# Editing a nanobody against a dogwood S1-like protein

The target is the self-incompatibility protein S1-like from Cornus florida.

Target sequence: MNELLLVESIVIARVQVLMINDIPDLTPVTFHCQSQGRDLGVRNVPTNGPVEWYMDIYNTKNEAAYCDLRYRDLHGSLDIYETKRDYRTGRCRNNQCLWSVRKDGLYLYNKKADIYEFQFGWEVNQ

Starting nanobody, numbered sequentially rather than by an antibody scheme: DVQLQESGGGLVQAGGSLRLSCAASGSVSSFYSMGWWRQAPGKEREFVARISRSGSTLLADSVKGRFTISIDSAENTLALQMNRLKPEDTAVYYCFARRARIYWGQGTQVTVSS

Predicted starting complex, target first:
């Protein structure tokens, strides 16, 4: 090997991340997300409202999106998307990561089983 | 996939009534919930009302006592009965349906003149 190899990043998928406030309450959920290093801003999302964006997934990178959520005296902080966990294992099938924000926590849609599955419980605000 | 079509919008005098309908291409019983949002010119969409599969309803404070949401399973439609309309109710009204995703209609204009 006598040549310097350049590793080029190419987009191998475009993934939809969608989070819906499914809490049956007029109190909004506050979303503050960062995706692939970009701050998406603070959103106060009423019941049944969505938060949505797209991520370009590269062959050479482990992409991530992180969200801080608040609802009344509850909060949650989690990686809402990560390439190794969600893309490479097929957890977010058909390039869609669909989340349901509920009173007892956050659920991720399992397309194969056609059901939302519990992933993360709220913590009391401290 | 799921298509939603609103109807029943129009021009009405303050104090009047309108009934909006939303036809769904899929069975209304297959959704977690259905409902209505609205958007006034230059403003963000705002929640109006929602009805769950079990019949439980939630209405925005600004419309409680004036608006009623219902599902007619036999006609496969969602309805919003709007009474005692005010000029501030002027908006485009969007039907939504919630399954794994959320689906939106194209909207119907409601204009309330004083």
């Amino acid at each position: 090997m006598n040549e310097l190899l350049l590793v080029e990043s190419i987009v191998i998928a475009r993934v939809q991340v969608l989070m819906i406030n499914d809490i049956p309450d007029l109190t909004p959920v506050t979303f503050h997300c960062q995706s692939q290093g970009r701050d998406l801003g603070v959103r106060n999302v009423p019941t049944n409202g969505p938060v949505e964006w797209y991520m370009d997934i590269y062959n050479t990178k482990n992409e991530a999106a992180y969200c801080d959520l608040r609802y009344r005296d509850l909060h949650g902080s989690l990686d809402i998307y990560e390439t190794k966990r969600d893309y490479r294992t097929g957890r977010c099938r058909n390039n869609q990561c669909l989340w349901s924000v509920r009173k007892d926590g956050l659920y991720l849609y399992n397309k194969k089983a056609d059901i939302y599955e519990f992933q993360f419980g709220w913590e009391v605000n401290q | 996939d799921v298509q939603l079509q609103e109807s029943g919008g129009g021009l009405v005098q303050a104090g009047g009534s309108l009934r909006l309908s939303c036809a769904a291409s899929g069975s209304v019983s297959s959704f977690y919930s259905m409902g209505w949002w609205r958007q006034a010119p230059g403003k963000e969409r705002e929640f109006v009302a929602r009805i769950s599969r079990s019949g439980s309803t939630l209405l925005a404070d600004s419309v409680k006592g004036r608006f009623t949401i219902s599902i007619d399973s036999a006609e496969n439609t969602l309805a919003l009965q709007m009474n005692r309309l005010k000029p501030e109710d002027t908006a485009v009204y969007y039907c939504f349906a919630r399954r794994a995703r959320i689906y939106w209609g194209q909207g119907t204009q409601v204009t309330v003149s004083s």

All structures and binding effects described here come from computation, not measurement.

## 1. R50K and L58Y

Both edits fall in the binder's CDR2 loop. R50 only grazes target P24 and N48, while L58 rests against P24, D25, L26 and T47. The mutant is predicted to bind far less strongly than the incumbent, the best design so far, which here is the starting nanobody.

No reliable bound structure emerges. Tyrosine may be too bulky for leucine's place on these target loops, though its effect cannot be separated from that of R50K.

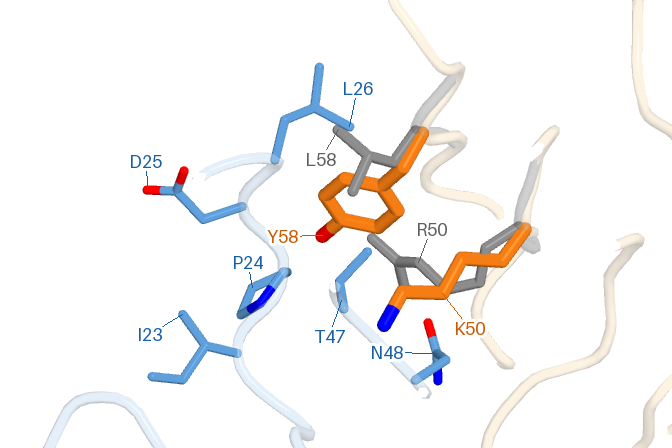
L58Y and R50K overlaid on the incumbent's pose near target P24, L26 and N48, with old side chains gray, new ones orange and target residues blue. Each close-up shows one of several predicted models, with close polar atoms joined by dashes; a bond that most other predictions lack is treated as absent in the text.

## 2. R98K, A100P and I102L

In the binder's CDR3, R98 forms a salt bridge with target D22, lies against I20 and Y116, and hydrogen-bonds to Y116. Binder A100 touches target Y109 and makes a backbone hydrogen bond to Y116, and binder I102 meets target I20. In silico, these edits should sharply lower affinity.

The mutant cannot be placed with confidence. Lysine keeps the charge but lacks arginine's flat, hydrogen-bonding guanidinium group, and proline constrains the backbone, so either could upset this cluster.

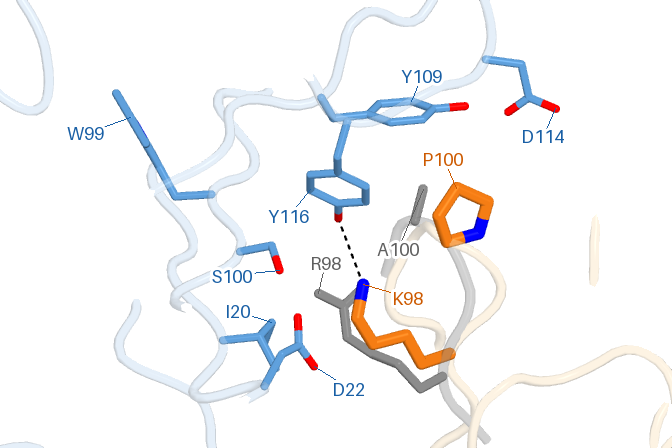
R98K and A100P beside target I20, D22, Y109 and Y116.

## 3. R101G

Binder R101, in CDR3, makes only glancing contact with target I20, Q96 and L98. The glycine mutant is expected to bind more tightly than the incumbent, and it takes over that role.

G101 brushes target L18, I20 and L98, so no substantial new contact explains the gain. Perhaps a long, charged side chain is unwelcome beside this hydrophobic patch, or glycine lets the loop settle more comfortably.

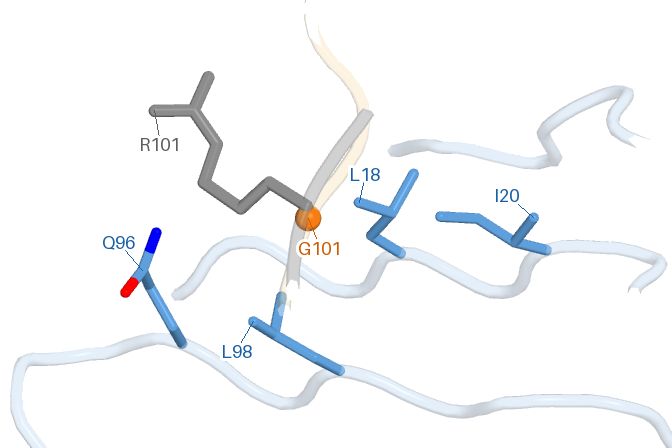
R101G next to target L18, I20, Q96 and L98.

## 4. R50M, L59Q and R98W

In CDR2, R50 skims target P24 and N48, and binder L59 skims target L26. In CDR3, R98 engages target I20, D22 and Y116. The modelled interaction loses much of its strength against the incumbent.

There is no dependable pose to inspect. Tryptophan cannot form the salt bridge to target D22, which makes R98W a plausible culprit among the three.

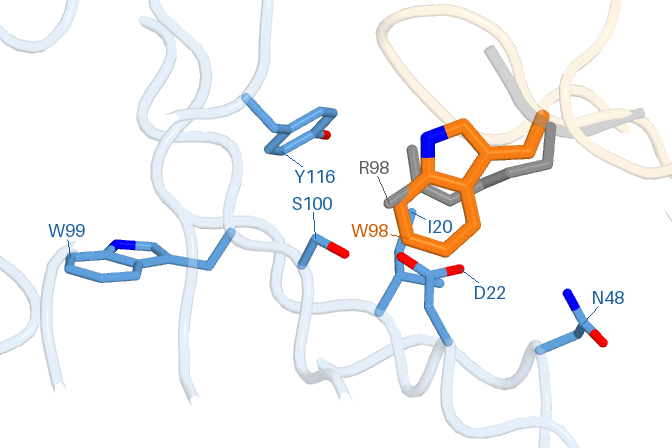
R98W superimposed on the incumbent's pose, with target I20, D22 and Y116.

## 5. S33N, L58G and F96I

Target N48 is touched lightly by S33 in CDR1 and more fully by F96 in CDR3. Binder L58 covers target P24 through L26, plus T47. This mutant's computed binding is far weaker than the incumbent's.

G58 holds no lasting contact. Binder N33 grazes target D22 and N48, binder I96 only brushes N48, and binder R50 now leans on target P24. Losing leucine's broad hydrophobic contact probably contributes to the drop.

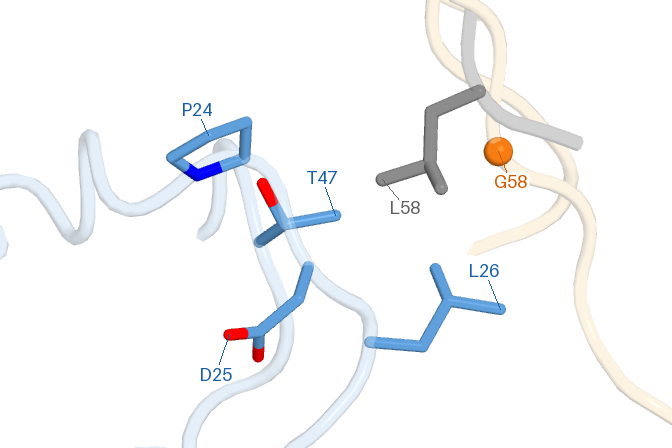
L58G opposite target P24, D25, L26 and T47.

## 6. Y32F, T57I and A100G

Y32 in CDR1 rests on target Y116, T57 in CDR2 has no consistent partner, and A100 in CDR3 meets target Y109 and Y116. By calculation, the edits should greatly reduce affinity.

F32 shifts to target D22 and R102, and binder framework residues W37 and F47 pick up target N48. G100 keeps the backbone hydrogen bond but loses target Y109, suggesting that alanine's small methyl group does useful work against that ring.

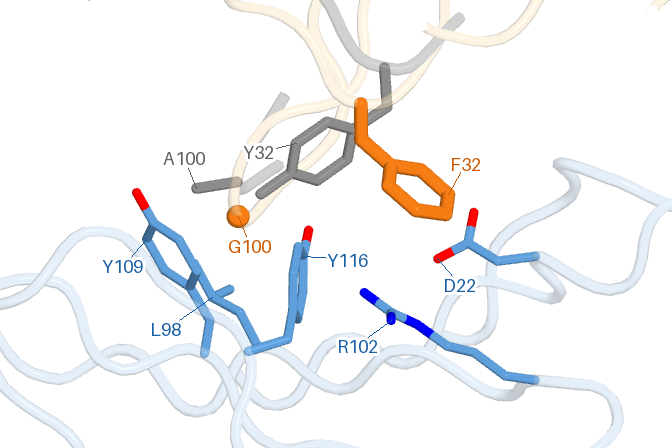
A100G and Y32F among target D22, R102, Y109 and Y116.

## 7. R98N, A100F and I102L

These CDR3 edits replace R98, the partner of target I20, D22 and Y116; A100, beside target Y109 and Y116; and I102, on target I20. The mutant is predicted to bind much less tightly than the incumbent.

Its placement is uncertain. Asparagine is neutral and probably too short to stand in for arginine, while phenylalanine may crowd the space that alanine fills.

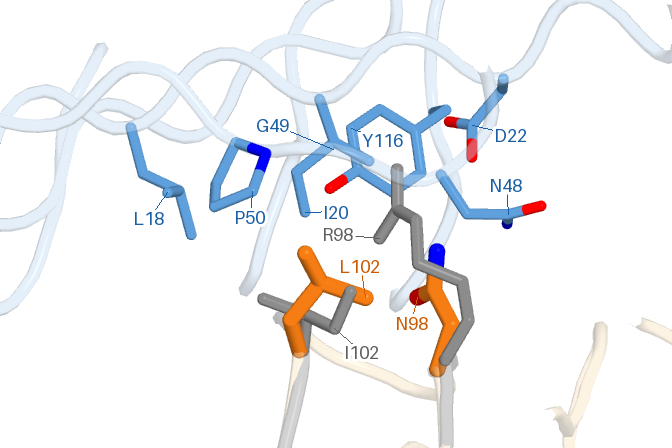
R98N and I102L laid over the incumbent's pose near target I20, D22, P50 and Y116.

## 8. L58F and I102P

Binder L58 sits on target P24, D25, L26 and T47, and binder I102 on target I20. The computed interaction weakens greatly relative to the incumbent.

No convincing complex results. An aromatic ring may again fit poorly at position 58, and proline could distort the end of CDR3.

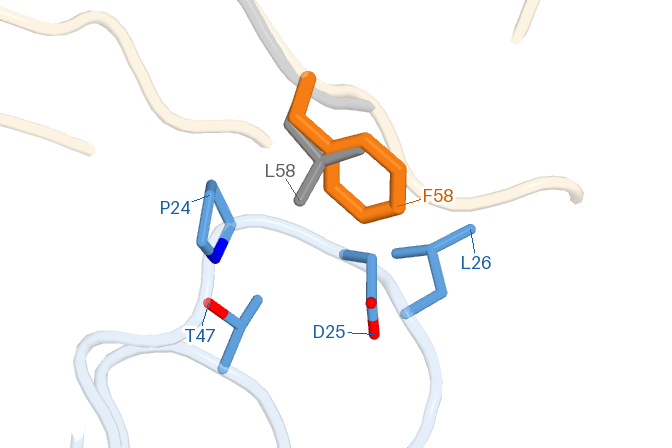
L58F mapped onto the incumbent's pose by target P24, D25, L26 and T47.

## 9. R50A and S52Y

In CDR2, R50 lightly touches target P24 and N48, while S52 has no stable contact. The mutant is modelled as binding more strongly than the incumbent, so both edits join R101G.

Y52 lies against target P24 and hydrogen-bonds to N48, which binder A50 still grazes. Tyrosine suits such a spot, since aromatic rings pack well on proline and its hydroxyl can pair with an amide. Shrinking residue 50 may make room, though neither edit is tested alone.

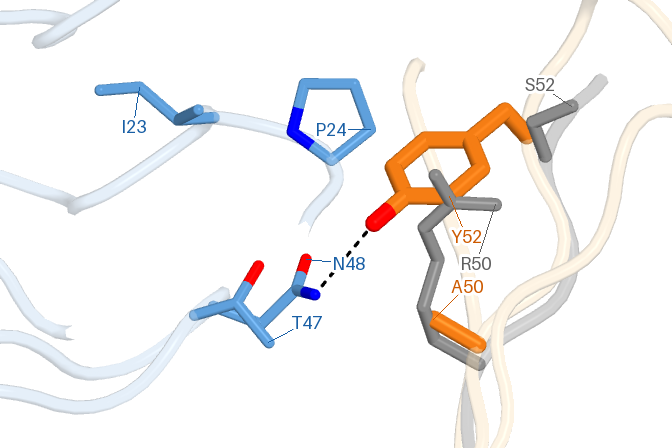
S52Y and R50A with target I23, P24, T47 and N48.

## 10. L58W, R98Y and I102D

Binder L58 covers the target loops around L26, binder R98 links target I20, D22 and Y116, and binder I102 shares I20. In silico, this combination should cut affinity steeply.

The binding geometry is unresolved. Each edit is suspect: tryptophan adds bulk, tyrosine removes a positive charge, and aspartate brings a negative one toward a hydrophobic side chain.

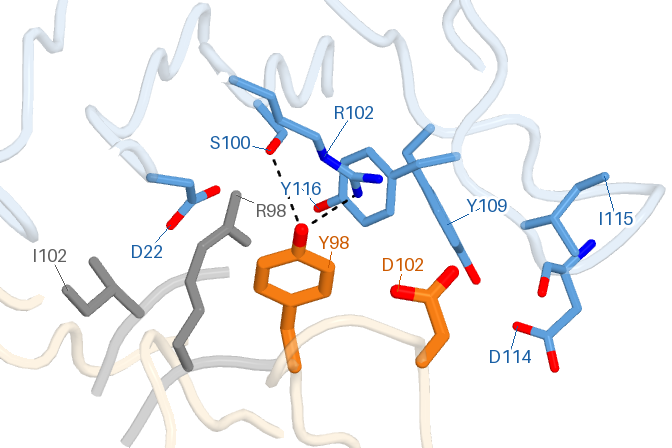
R98Y and I102D shown with target D22, R102, Y109 and Y116.

## 11. Y52L, A100G and I102K

Binder Y52 contacts target P24 and N48. In CDR3, A100 meets target Y109 and Y116, and I102 meets target I20. The mutant is expected to hold the target far less tightly than the incumbent does.

With no trustworthy pose, only chemistry offers clues. Leucine's side chain cannot hydrogen-bond, glycine gives up a methyl group, and lysine may be a poor neighbour for target I20.

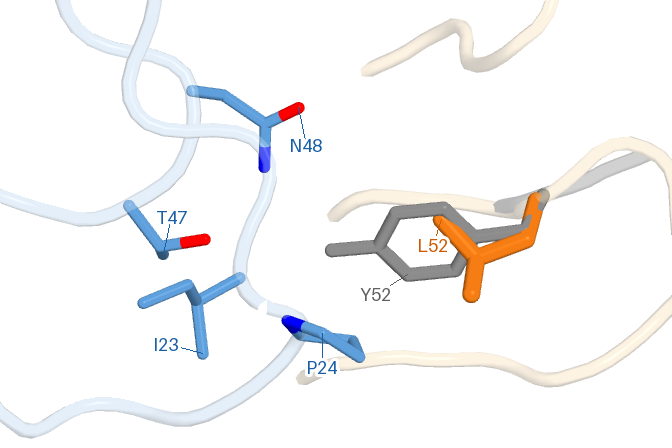
Y52L overlaid on the incumbent's pose beside target P24, T47 and N48.

## 12. S33V, R53K and F96S

S33 in CDR1 now hydrogen-bonds to target N48, which F96 in CDR3 also lies against. R53 in CDR2 makes no regular contact. The predicted interaction gains strength over the incumbent, and all three edits are carried forward.

V33 nestles against target N48, while binder K53 and S96 have no steady partners. Valine may fit there better than serine, but the contacts do not fully explain a gain that comes despite losing a hydrogen bond and an aromatic contact.

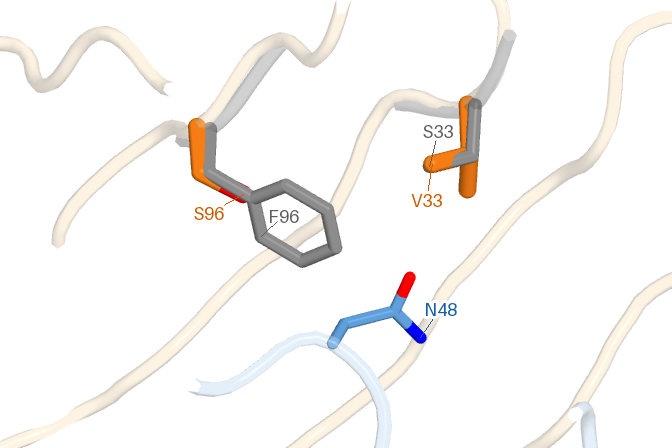
S33V and F96S around target N48.

## 13. Y52N, L59V and G101P

Binder Y52 engages target P24 and N48. Binder L59 just reaches target L26, and G101 skirts target L18, I20 and L98. Binding is computed to be much weaker than the incumbent's.

The mutant has no well-defined bound position. Asparagine lacks a ring to lay on target P24, and proline may forbid a CDR3 shape that glycine allows.

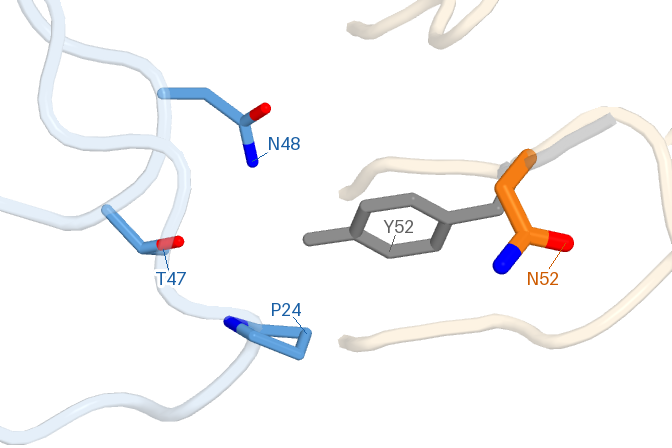
Y52N placed on the incumbent's pose with target P24, T47 and N48.

## 14. Y32R and A50Q

In this incumbent, Y32 no longer has a steady target contact, and A50 merely brushes target N48. In the model, these edits should lower affinity.

R32 forms a salt bridge with target D22 but also approaches the positively charged target R102. Binder Q50 hydrogen-bonds to target T47. Meanwhile, target N48 loses its packing with V33 and its hydrogen bond with Y52. The new polar contacts apparently fail to repay the repulsion and the disturbance around N48.

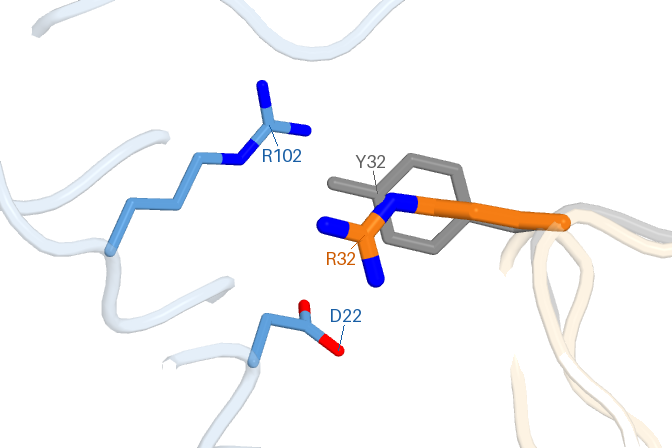
Y32R near target D22 and R102.

## 15. Y32A and R98V

Binder Y32 lacks a regular partner, whereas R98 holds target I20, D22 and Y116. The mutant is predicted to bind less tightly than the incumbent.

A32 stays unengaged, and V98 only grazes target I20 and D22. The salt bridge is gone, as are the hydrogen bonds to target Y116 from binder positions 98 and 100, although binder I102 gains target P50. This suggests that arginine also helps position the surrounding loop.

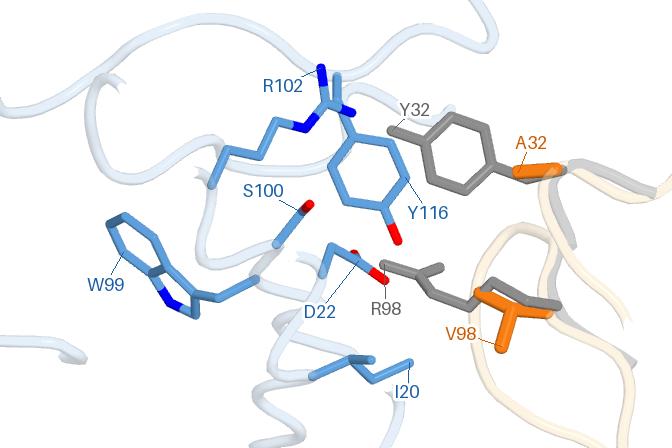
R98V and Y32A with target I20, D22, R102 and Y116.

## 16. R98Y and I102T

Both CDR3 residues rest on target I20, and R98 also bonds to target D22 and Y116. The modelled interaction falls far below the incumbent in strength.

No credible pose is found. Likely costs are the missing charge opposite target D22 and a smaller, more polar cover for I20.

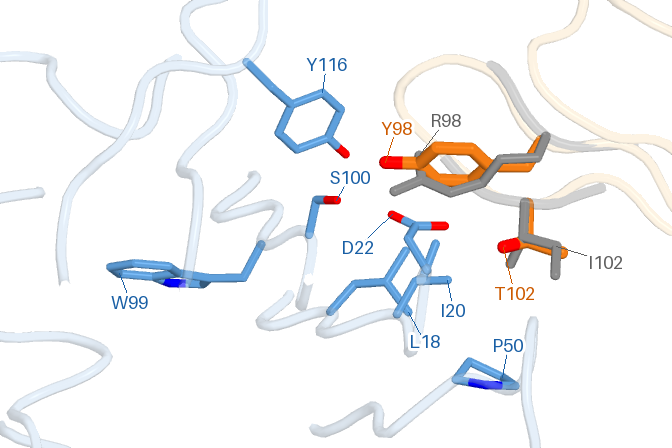
R98Y and I102T superimposed on the incumbent's pose by target I20, D22, P50 and Y116.

## 17. Y52R and L59M

In CDR2, Y52 lies on target P24 and hydrogen-bonds to N48, while binder L59 skims target L26. The mutant is expected to bind less strongly than the incumbent.

R52 keeps the P24 contact but not the hydrogen bond, and binder V33 also loses its packing on target N48. M59 behaves much like leucine, and binder F47 gains target P46. Covering the proline seems insufficient without the grip on N48.

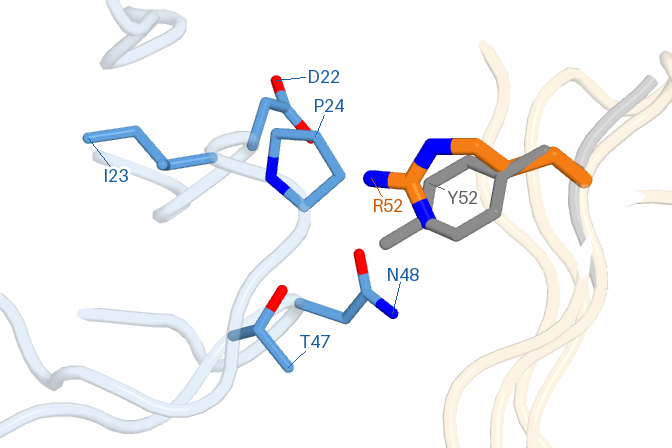
Y52R alongside target D22, P24, T47 and N48.

## 18. V33D, R98K and G101R

Binder V33 sits against target N48, R98 ties together target I20, D22 and Y116, and G101 passes close to target L18, I20 and L98. In silico, the edits should lower affinity by a wide margin.

The complex cannot be modelled confidently. G101R undoes an edit that helped on its own, aspartate puts a charge where valine packed, and lysine may again be an inadequate substitute for arginine.

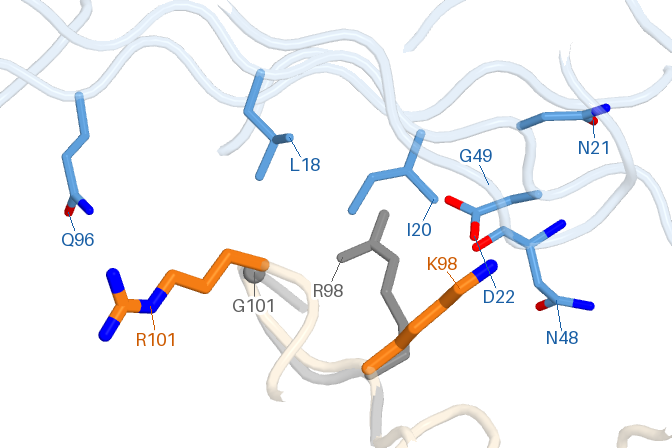
R98K and G101R laid onto the incumbent's pose near target L18, I20, D22 and Q96.

## What this target wants

The best design overall is mutant 12, carrying S33V, R50A, S52Y, R53K, F96S and R101G. It is predicted to bind far better than the starting nanobody, and its interface is modelled with confidence.

Final sequence: DVQLQESGGGLVQAGGSLRLSCAASGSVSSFYVMGWWRQAPGKEREFVAAIYKSGSTLLADSVKGRFTISIDSAENTLALQMNRLKPEDTAVYYCSARRAGIYWGQGTQVTVSS

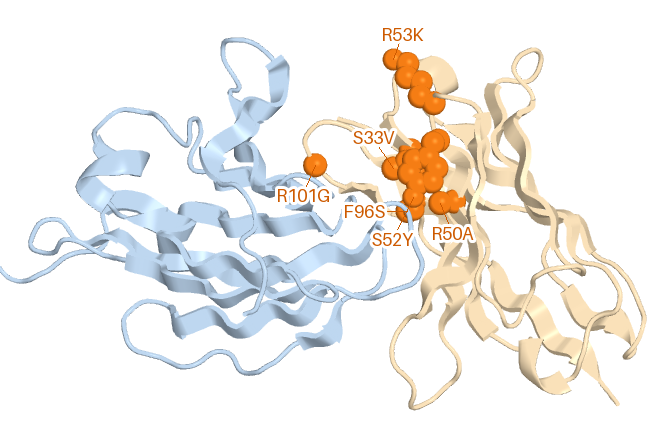
The final complex, with the target pale blue, the binder pale orange and side chains that differ from the start as orange spheres.

In CDR3, the predictions favor arginine at 98, pairing with target D22 while engaging I20 and Y116. Every mutant replacing it fares worse, even with lysine, though always alongside other edits. They also favor alanine at 100 against target Y109, with its backbone bonded to Y116, and isoleucine at 102 on target I20. Glycine at 101 is the only preference isolated by a single edit.

On the target's loops, the predictions favor leucine at 58 across target P24 through L26 and T47, and tyrosine at 52 to reach both target P24 and N48. Compact side chains, valine at 33 and alanine at 50, appear to suit the space around N48. The unedited framework residues W37, F47 and W104 add aromatic packing on target L26 and the stretch from P46 to P50.

The same predictions argue against aromatics or glycine at binder position 58, prolines at 100 through 102, and polar or charged side chains at 102. They also discourage adding a salt bridge or hydrogen bond at the price of nearing a like charge or loosening the hold on target N48.